Side-chain replacements in an antibody Fv modelled against a DUF1541 protein

The target was a DUF1541 domain-containing protein from Melissococcus plutonius, possibly a single domain of the full protein. Its site combined strands bearing hydrophobic and charged side chains with neighbouring loops and an acidic helical turn. All structures and binding outcomes described here were computed, and none was measured.

Target sequence: MGKLKVGDQVILKADHMPGMKGAKASIIAAKLSNVYQITYTPTNGDSQVTHHKWIIQEEIRKAPKENYLLPSGYEFTCLATHMPHMYLSKAIIENGRFDIAYQVVYEPVNGGGKLMQHKWFIDEEFDMPK

Starting Fv: VH: EVQLQESGPSLVKPSQTLSLTCSVTGDSITSNYWSWIRKFPGNKLEYMGYIELDGSTFYHPSLKSRISITRDTSKNQHYLQLSSVTTEDTATYYCANLLRDYWGEGTLVTVSA VL: DIVLTQSPATLSVTPGDSVSLSCRASQSIDDSLHWYQQKSHESPRLLIKYADERVSGIPSRFSGSGSGTDFTLSINSVETEDFGMYFCQQALSRHRTFGGGTKLEIK

This is the structural model for those sequences.
């Protein structure tokens, strides 16, 4: 992936939401942090969600020192609001890395032009615009 | 293509401040984080610290009292300053981005009377 | 501090030999271990990230294994271009630490 900064145009490879894969997006925030894949239990009683990518250190309630990655299996209360019923859910770290996390605004494929925001992505989840 | 190049004096006297420049081409320095690493005689590598997207810095605790990493975004450069050097600071200094595996060519700095 | 101990310090081999380089961490670092190669007069180059993920463009003769405290870099059928220094690096903490290196040299 080439240079990525706030304002850049990218194509989303991820499919976290309807119409996301292949959508045109603009980067609206970038943050260096510990970035984690998690398992969480939605607060509404829905089935556990596994392999969710990505949340950042700042979204982990009462997290210990930021200088170290949290280990796999670490249990926490999730403060992220990225998905329905995620806020205050019980969650478990699957893996992590120190990386730049990006927030985007995107137009879902076949979404009628409505712009959506979503976080967090890493550069591996972007393609260059056509 | 992103390229990094270190520059600065190759010889510094003890007790002086070592000052190095990293020039970045091919990307904006506000789009990433940028580290300094040094390699001592005998092939020991030491991570020194970084400057990130918003200008915030992180320094290795062993260097915190002597190190400063700064930047000039209009020149697309970042800088290493290491104060009160001794002969033990003789090393090849690299600027780098460890997430993307970008490295400069390295510059040898000798601290000698 | 997380200390990485690499062994052997020097490994003398003939091209075509297969070798293994060891890195041991002073505490568990899960899979947060990277391997770098540095040839004479060159900058380091990342070979393997997160213990076993080969970086794009790195020849398949390089592979990594291990987790926790014990890690191995394997080179299957060493080529003349492979001689140089090999360093492991832990990425569990932001103040990364490197192992002391293994010199791979021609016998």

Residues are numbered sequentially along each chain. Binder residues carry VH or VL, and all others belong to the target. Each mutant was made from, and compared with, the best design so far, called the incumbent.

The first mutant combined VH Glu52→Lys, VL Asp31→Tyr and VL Ser93→Thr, and would be expected to bind far more weakly than the starting design. VH Glu52 had rested on Leu32 and VL Ser93 on Tyr68, while VL Asp31 had no lasting contact. No reliable pose emerged, so the charge reversal could not be separated from the added bulk.

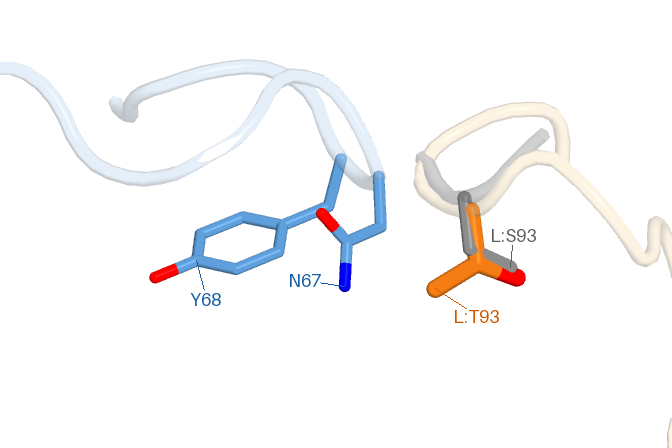
VL Ser93→Thr near Asn67 and Tyr68, with the old side chain gray, the new one orange and target residues blue. In every panel, a dashed line is a polar contact in that particular model; a bond that most other predictions lack is treated as absent in the text.

Swapping in VH Glu52→Trp, VL Ser32→Gly and VL Arg94→His gave a far weaker predicted binder. VL Arg94, in CDR-L3, had hydrogen-bonded to Asn34 and the backbones of Glu66 and Asn67 while lying against Phe98. Histidine lacks its reach, but the complex could not be placed confidently, and the other replacements, beside Leu32 and Leu69, may have contributed.

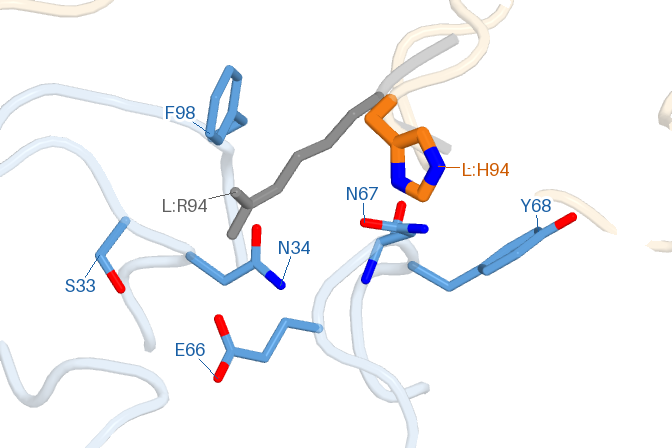
VL Arg94→His, laid onto the earlier pose, near Asn34, Glu66, Asn67 and Phe98.

Introduced together, VH Ser31→Glu, VH Leu53→Phe and VH Arg100→His severely impaired predicted binding. VH Arg100, in CDR-H3, had formed salt bridges with Asp99 and Asp123, which a shorter, mostly neutral histidine would struggle to keep. That explanation was plausible but untested, since the pose was uncertain and residues facing Ile100 had also changed.

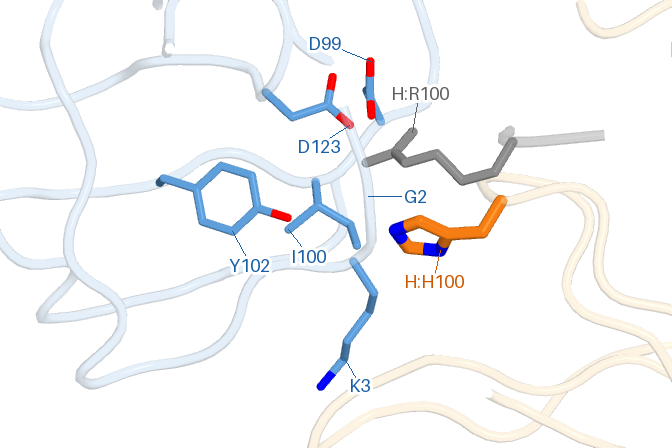
VH Arg100→His near Asp99, Tyr102 and Asp123.

One would expect the VH Leu99→Val mutant to bind far more weakly than the incumbent. This CDR-H3 leucine had lain against Asp99, and removing a single carbon left no dependable pose. Valine is shorter and branches nearer the backbone, so it may have failed to fill the space or altered the loop's shape.

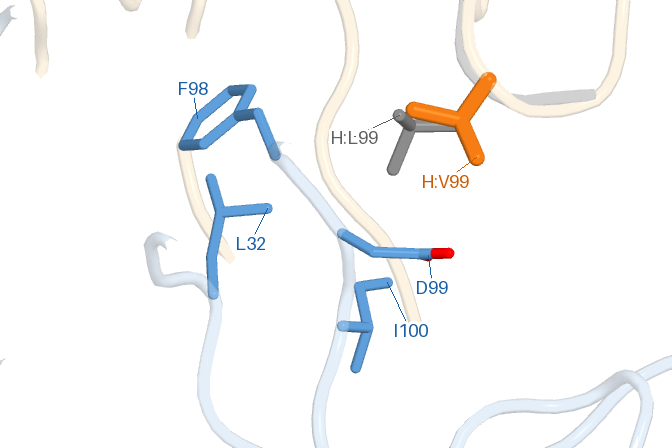
VH Leu99→Val, laid onto the earlier pose, near Phe98, Asp99 and Ile100.

With VH Ser31→Gln, VH Leu53→Ile and VL Arg94→Leu, the Fv ended up a much weaker binder in the model, without a settled pose. Leucine could not reproduce the side-chain hydrogen bonds of VL Arg94, and isoleucine reshaped the CDR-H2 residue covering Ala30 and Ile100. Their separate effects, and that of enlarging VH Ser31, remained unknown.

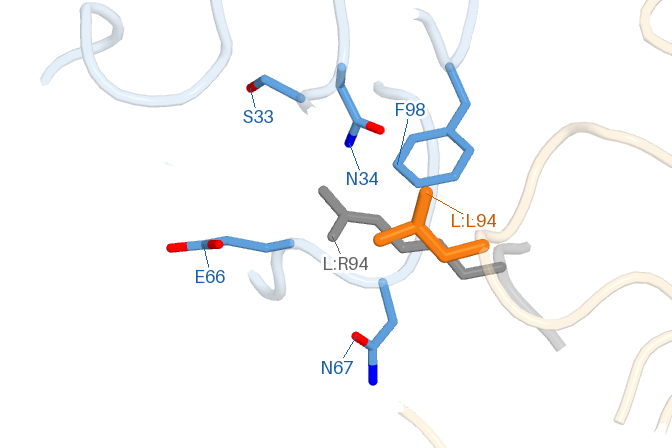
VL Arg94→Leu, laid onto the earlier pose, near Asn34, Asn67 and Phe98.

In the same background, VH Ser31→Asp, VH Tyr33→Ile, VH Glu52→Val and VL Arg94→Gln sharply reduced computed binding. VH Tyr33, VH Glu52 and VL Arg94 had each touched Leu32, Phe98 or both. Shortening them together may have uncovered this hydrophobic patch, although no trustworthy pose was available to show it.

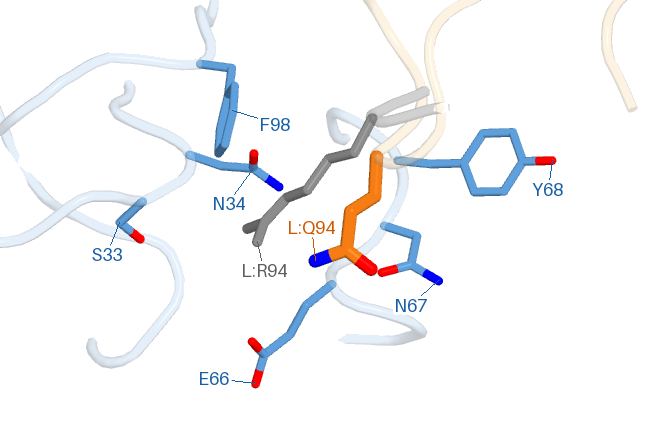
VL Arg94→Gln, laid onto the earlier pose, near Asn34, Glu66 and Phe98.

The VL Arg94→Pro mutant was expected to bind more weakly than the incumbent. Proline sat against Asn67 and Tyr68 but lost the arginine's hydrogen bonds and its contact with Phe98, consistent with a short ring that lacks a backbone NH. New bonds from VH Asn32 and VL Tyr50 to the target backbone apparently did not compensate, and VL Lys49 drew close to the similarly charged Arg97.

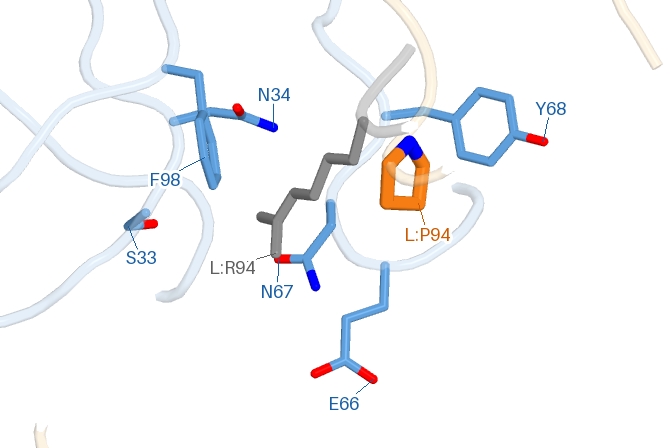
VL Arg94→Pro near Asn34, Asn67, Tyr68 and Phe98.

Swapping in VL Tyr50→Gln produced a stronger predicted binder, which became the incumbent. In CDR-L2, glutamine kept the tyrosine's contact with Arg97 and added a hydrogen bond to the Gly96 backbone, a role suited to its flexible amide. VH Arg100 also gained a bond to Tyr102 and closer packing against Asp123. Together these seemingly outweighed the approach of VL Lys49 to Arg97.

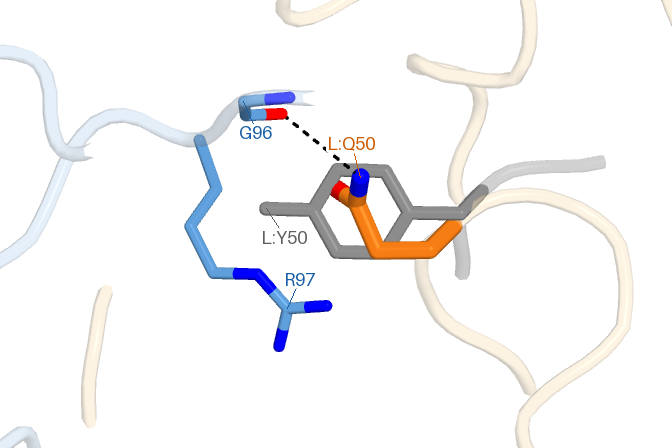
VL Tyr50→Gln beside Gly96 and Arg97.

Placed in this incumbent, VH Asp27→Thr, VH Ser31→Tyr, VL Lys49→Trp and VL Leu92→Arg greatly impaired predicted binding. The mutant gave up the acid beside Lys3 and the lysine paired with Glu124, and put a charge where leucine had met Tyr68 and Leu69. Any of these, or the larger VH residue 31, could have explained why no convincing pose was found.

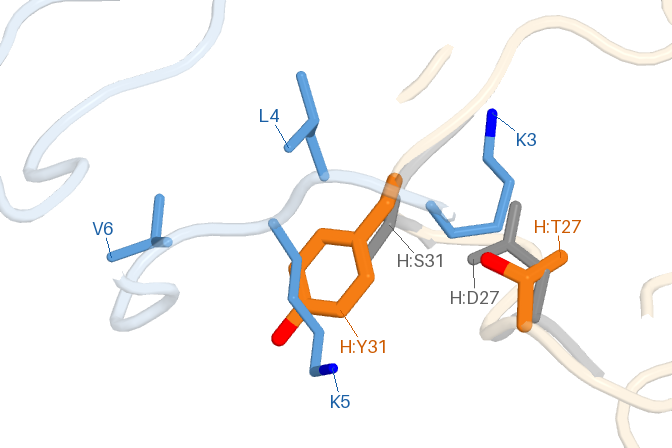
VH Ser31→Tyr and VH Asp27→Thr, laid onto the earlier pose, near Lys3, Leu4 and Lys5.

One would expect the mutant carrying VH Ser31→Trp, VL Ala91→Phe and VL Arg94→Val to bind far less tightly. The serine had only grazed Leu4, Lys5 and Ile100, and the alanine Leu69, but such light contact need not mean there was room for an aromatic ring. With the pose unresolved, crowding could not be distinguished from loss of the arginine.

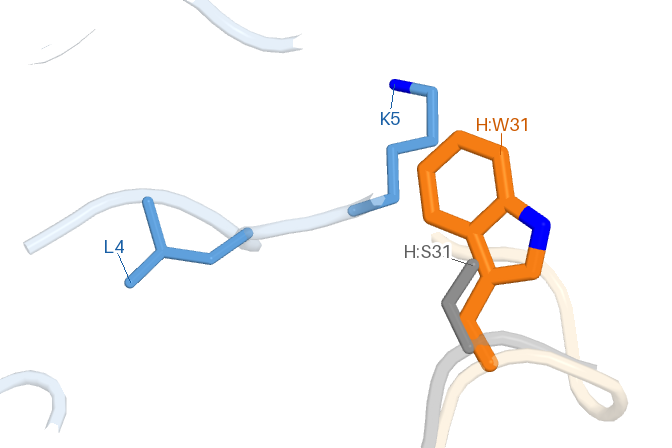
VH Ser31→Trp, laid onto the earlier pose, near Leu4 and Lys5.

Given VH Tyr33→Phe, VH Phe58→Asn, VL Asp31→Tyr and VL Ser93→Thr, the Fv became a far weaker predicted binder with no secure pose. Phenylalanine retained the ring that had covered Leu32 and Phe98, and VH Phe58 had merely brushed Asn67, so the old contacts explained little. Both VL replacements had appeared in the first mutant, which cast suspicion on them without isolating either.

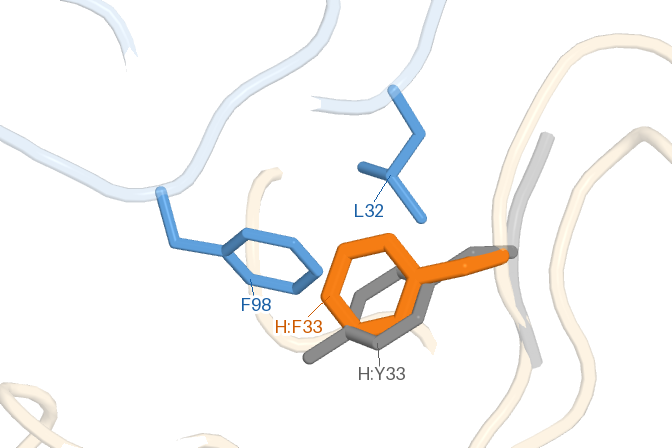
VH Tyr33→Phe, laid onto the earlier pose, near Leu32 and Phe98.

Swapped into the incumbent, VL Asp31→Asn, VL Gln50→Tyr and VL Leu92→Tyr greatly boosted predicted binding, and all were carried forward. VL Tyr92 preserved the leucine's packing on Tyr68 and Leu69 and its backbone pairing with Leu69, and added another hydrogen bond to that backbone. VL Asn31 made no persistent contact, and the restored VL Tyr50 kept Arg97 but gave up the bond to Gly96. Elsewhere, VH Tyr33 gained Ile100, while VH Leu99 slipped off Asp99 and Ile100. VL Tyr92 offered the most direct explanation, but it was not tested alone.

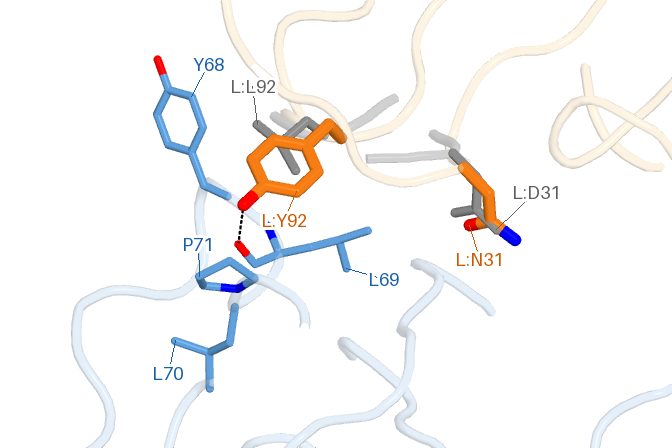
VL Leu92→Tyr and VL Asp31→Asn near Tyr68, Leu69, Leu70 and Pro71.

The VH Leu53→Glu mutant would be expected to bind far more weakly than this new incumbent. The leucine had covered Ala30 and Ile100, neither of which offers a side chain able to pair with a carboxylate. No confident placement was obtained, probably because a charge had displaced a hydrophobic contact.

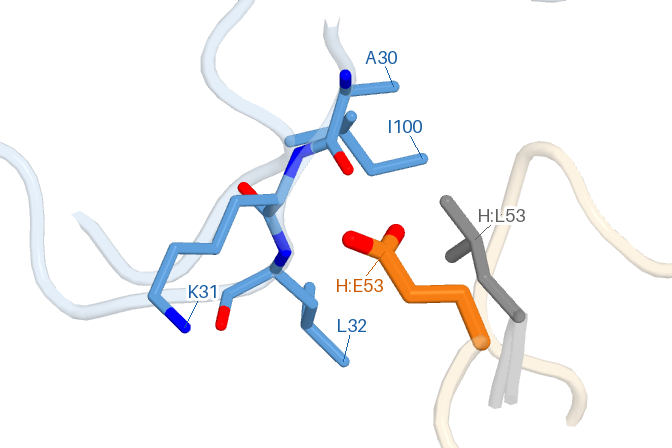
VH Leu53→Glu, laid onto the earlier pose, near Ala30, Lys31 and Ile100.

Swapping in VL Tyr50→Leu left a weaker predicted binder. Leucine hardly reached Arg97, whereas both tyrosine and glutamine had lain against it. VH Leu99 regained Asp99 and VH Tyr33 lost Ile100. The position therefore seemed to favor a longer side chain with an aromatic or polar end, better company for arginine than a purely aliphatic one.

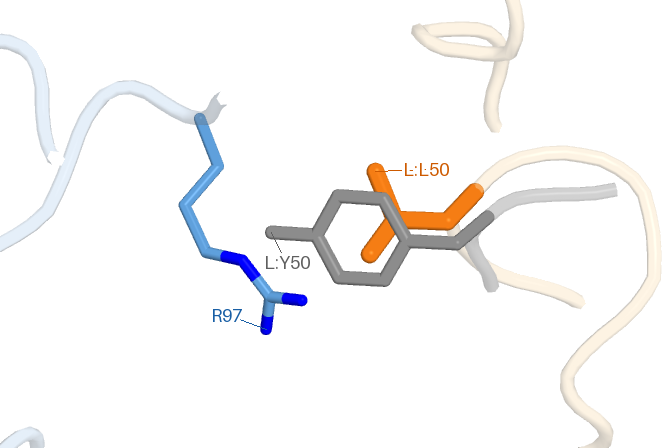
VL Tyr50→Leu beside Arg97.

Introduced together, VH Asn32→Thr, VH Tyr33→Leu, VL Ser32→Thr and VL His95→Leu improved predicted binding, and this mutant became the incumbent. VH Leu33 contacted Leu32 and Phe98, where the tyrosine had most recently met Leu32 and Ile100. Both threonines stayed at the margin of the interface, and VL Leu95 lost a faint contact with Tyr68. VH Leu99 returned to Asp99 and Ile100, and VH Arg100 regained its bond to Tyr102, although VL Arg94 let go of Glu66. Better seating of CDR-H3 may have underlain the gain, but no single replacement could be credited.

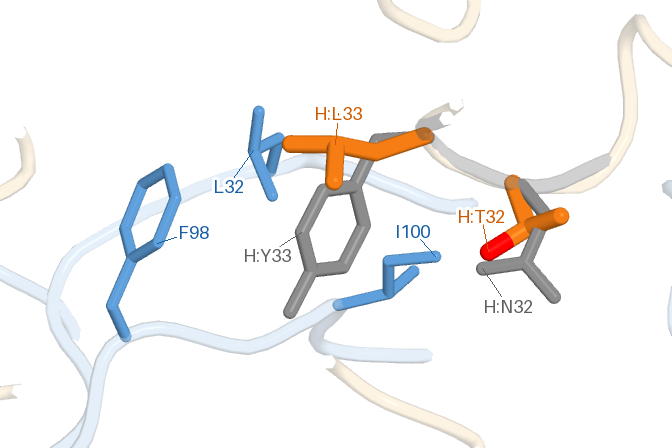
VH Tyr33→Leu and VH Asn32→Thr near Leu32, Phe98 and Ile100.

One would expect the mutant with VH Leu33→Ala, VL Thr32→Lys and VL Ser93→Arg to bind more weakly than the incumbent. VL Lys32 lay against Leu69 and gained hydrogen bonds to Asn95 and the Gly96 backbone, and VL Arg93 kept the contact with Tyr68. However, VH Ala33 lost Phe98 and scarcely met Leu32, VH Leu99 moved from Asp99 to Phe98, and VL Ile2 and VL Asp30 released Tyr68 and Ser72. The new polar bonds apparently could not offset the lost packing.

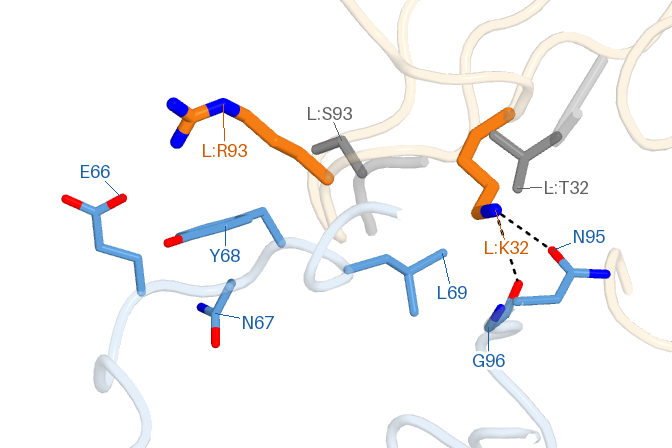
VL Thr32→Lys and VL Ser93→Arg near Tyr68, Leu69, Asn95 and Gly96.

The best design overall carried VH Asn32→Thr and VH Tyr33→Leu, together with VL Asp31→Asn, VL Ser32→Thr, VL Leu92→Tyr and VL His95→Leu. It had a confidently modelled interface and was predicted to bind far more tightly than the starting Fv.

Final Fv: VH: EVQLQESGPSLVKPSQTLSLTCSVTGDSITSTLWSWIRKFPGNKLEYMGYIELDGSTFYHPSLKSRISITRDTSKNQHYLQLSSVTTEDTATYYCANLLRDYWGEGTLVTVSA VL: DIVLTQSPATLSVTPGDSVSLSCRASQSIDNTLHWYQQKSHESPRLLIKYADERVSGIPSRFSGSGSGTDFTLSINSVETEDFGMYFCQQAYSRLRTFGGGTKLEIK

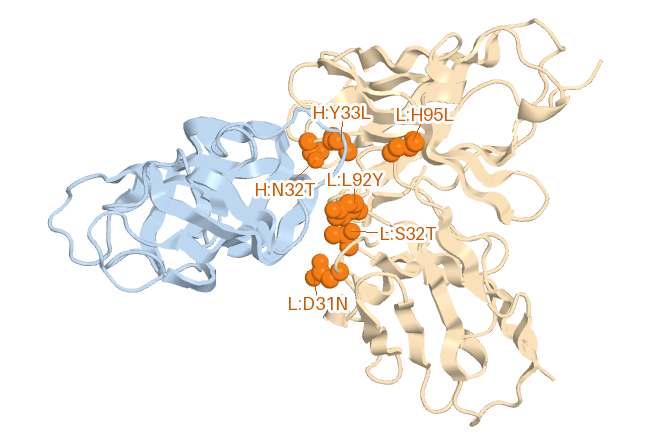
The whole final complex, with the target pale blue, the binder pale orange and side chains that differ from the start as orange spheres.

Taken together, the predictions favored hydrophobic cover over the target's strands, with VH Leu33 and VH Tyr50 on Leu32 and Phe98, VH Leu53 on Ala30 and Ile100, and VH Leu99 on Asp99 and Ile100. Acidic residues were met by long basic side chains, VH Arg100 for Asp99 and Asp123 and VL Lys49 for Glu124. Along the loop from Asn67 to Leu69, the models favored backbone pairing supported by packing, supplied by VL Tyr92 and VL Arg94. Arg97 was suited by tyrosine or glutamine at VL 50.

Single replacements argued against valine at VH 99, glutamate at VH 53, proline at VL 94 and leucine at VL 50. Larger residues at VH 31, substitutes for VH Glu52 and alanine at VH 33 appeared only in combinations with weaker predicted binding, so they warranted more tentative caution. Overall, the predictions favored adding hydrogen bonds to the target's exposed backbone while keeping its hydrophobic patch covered.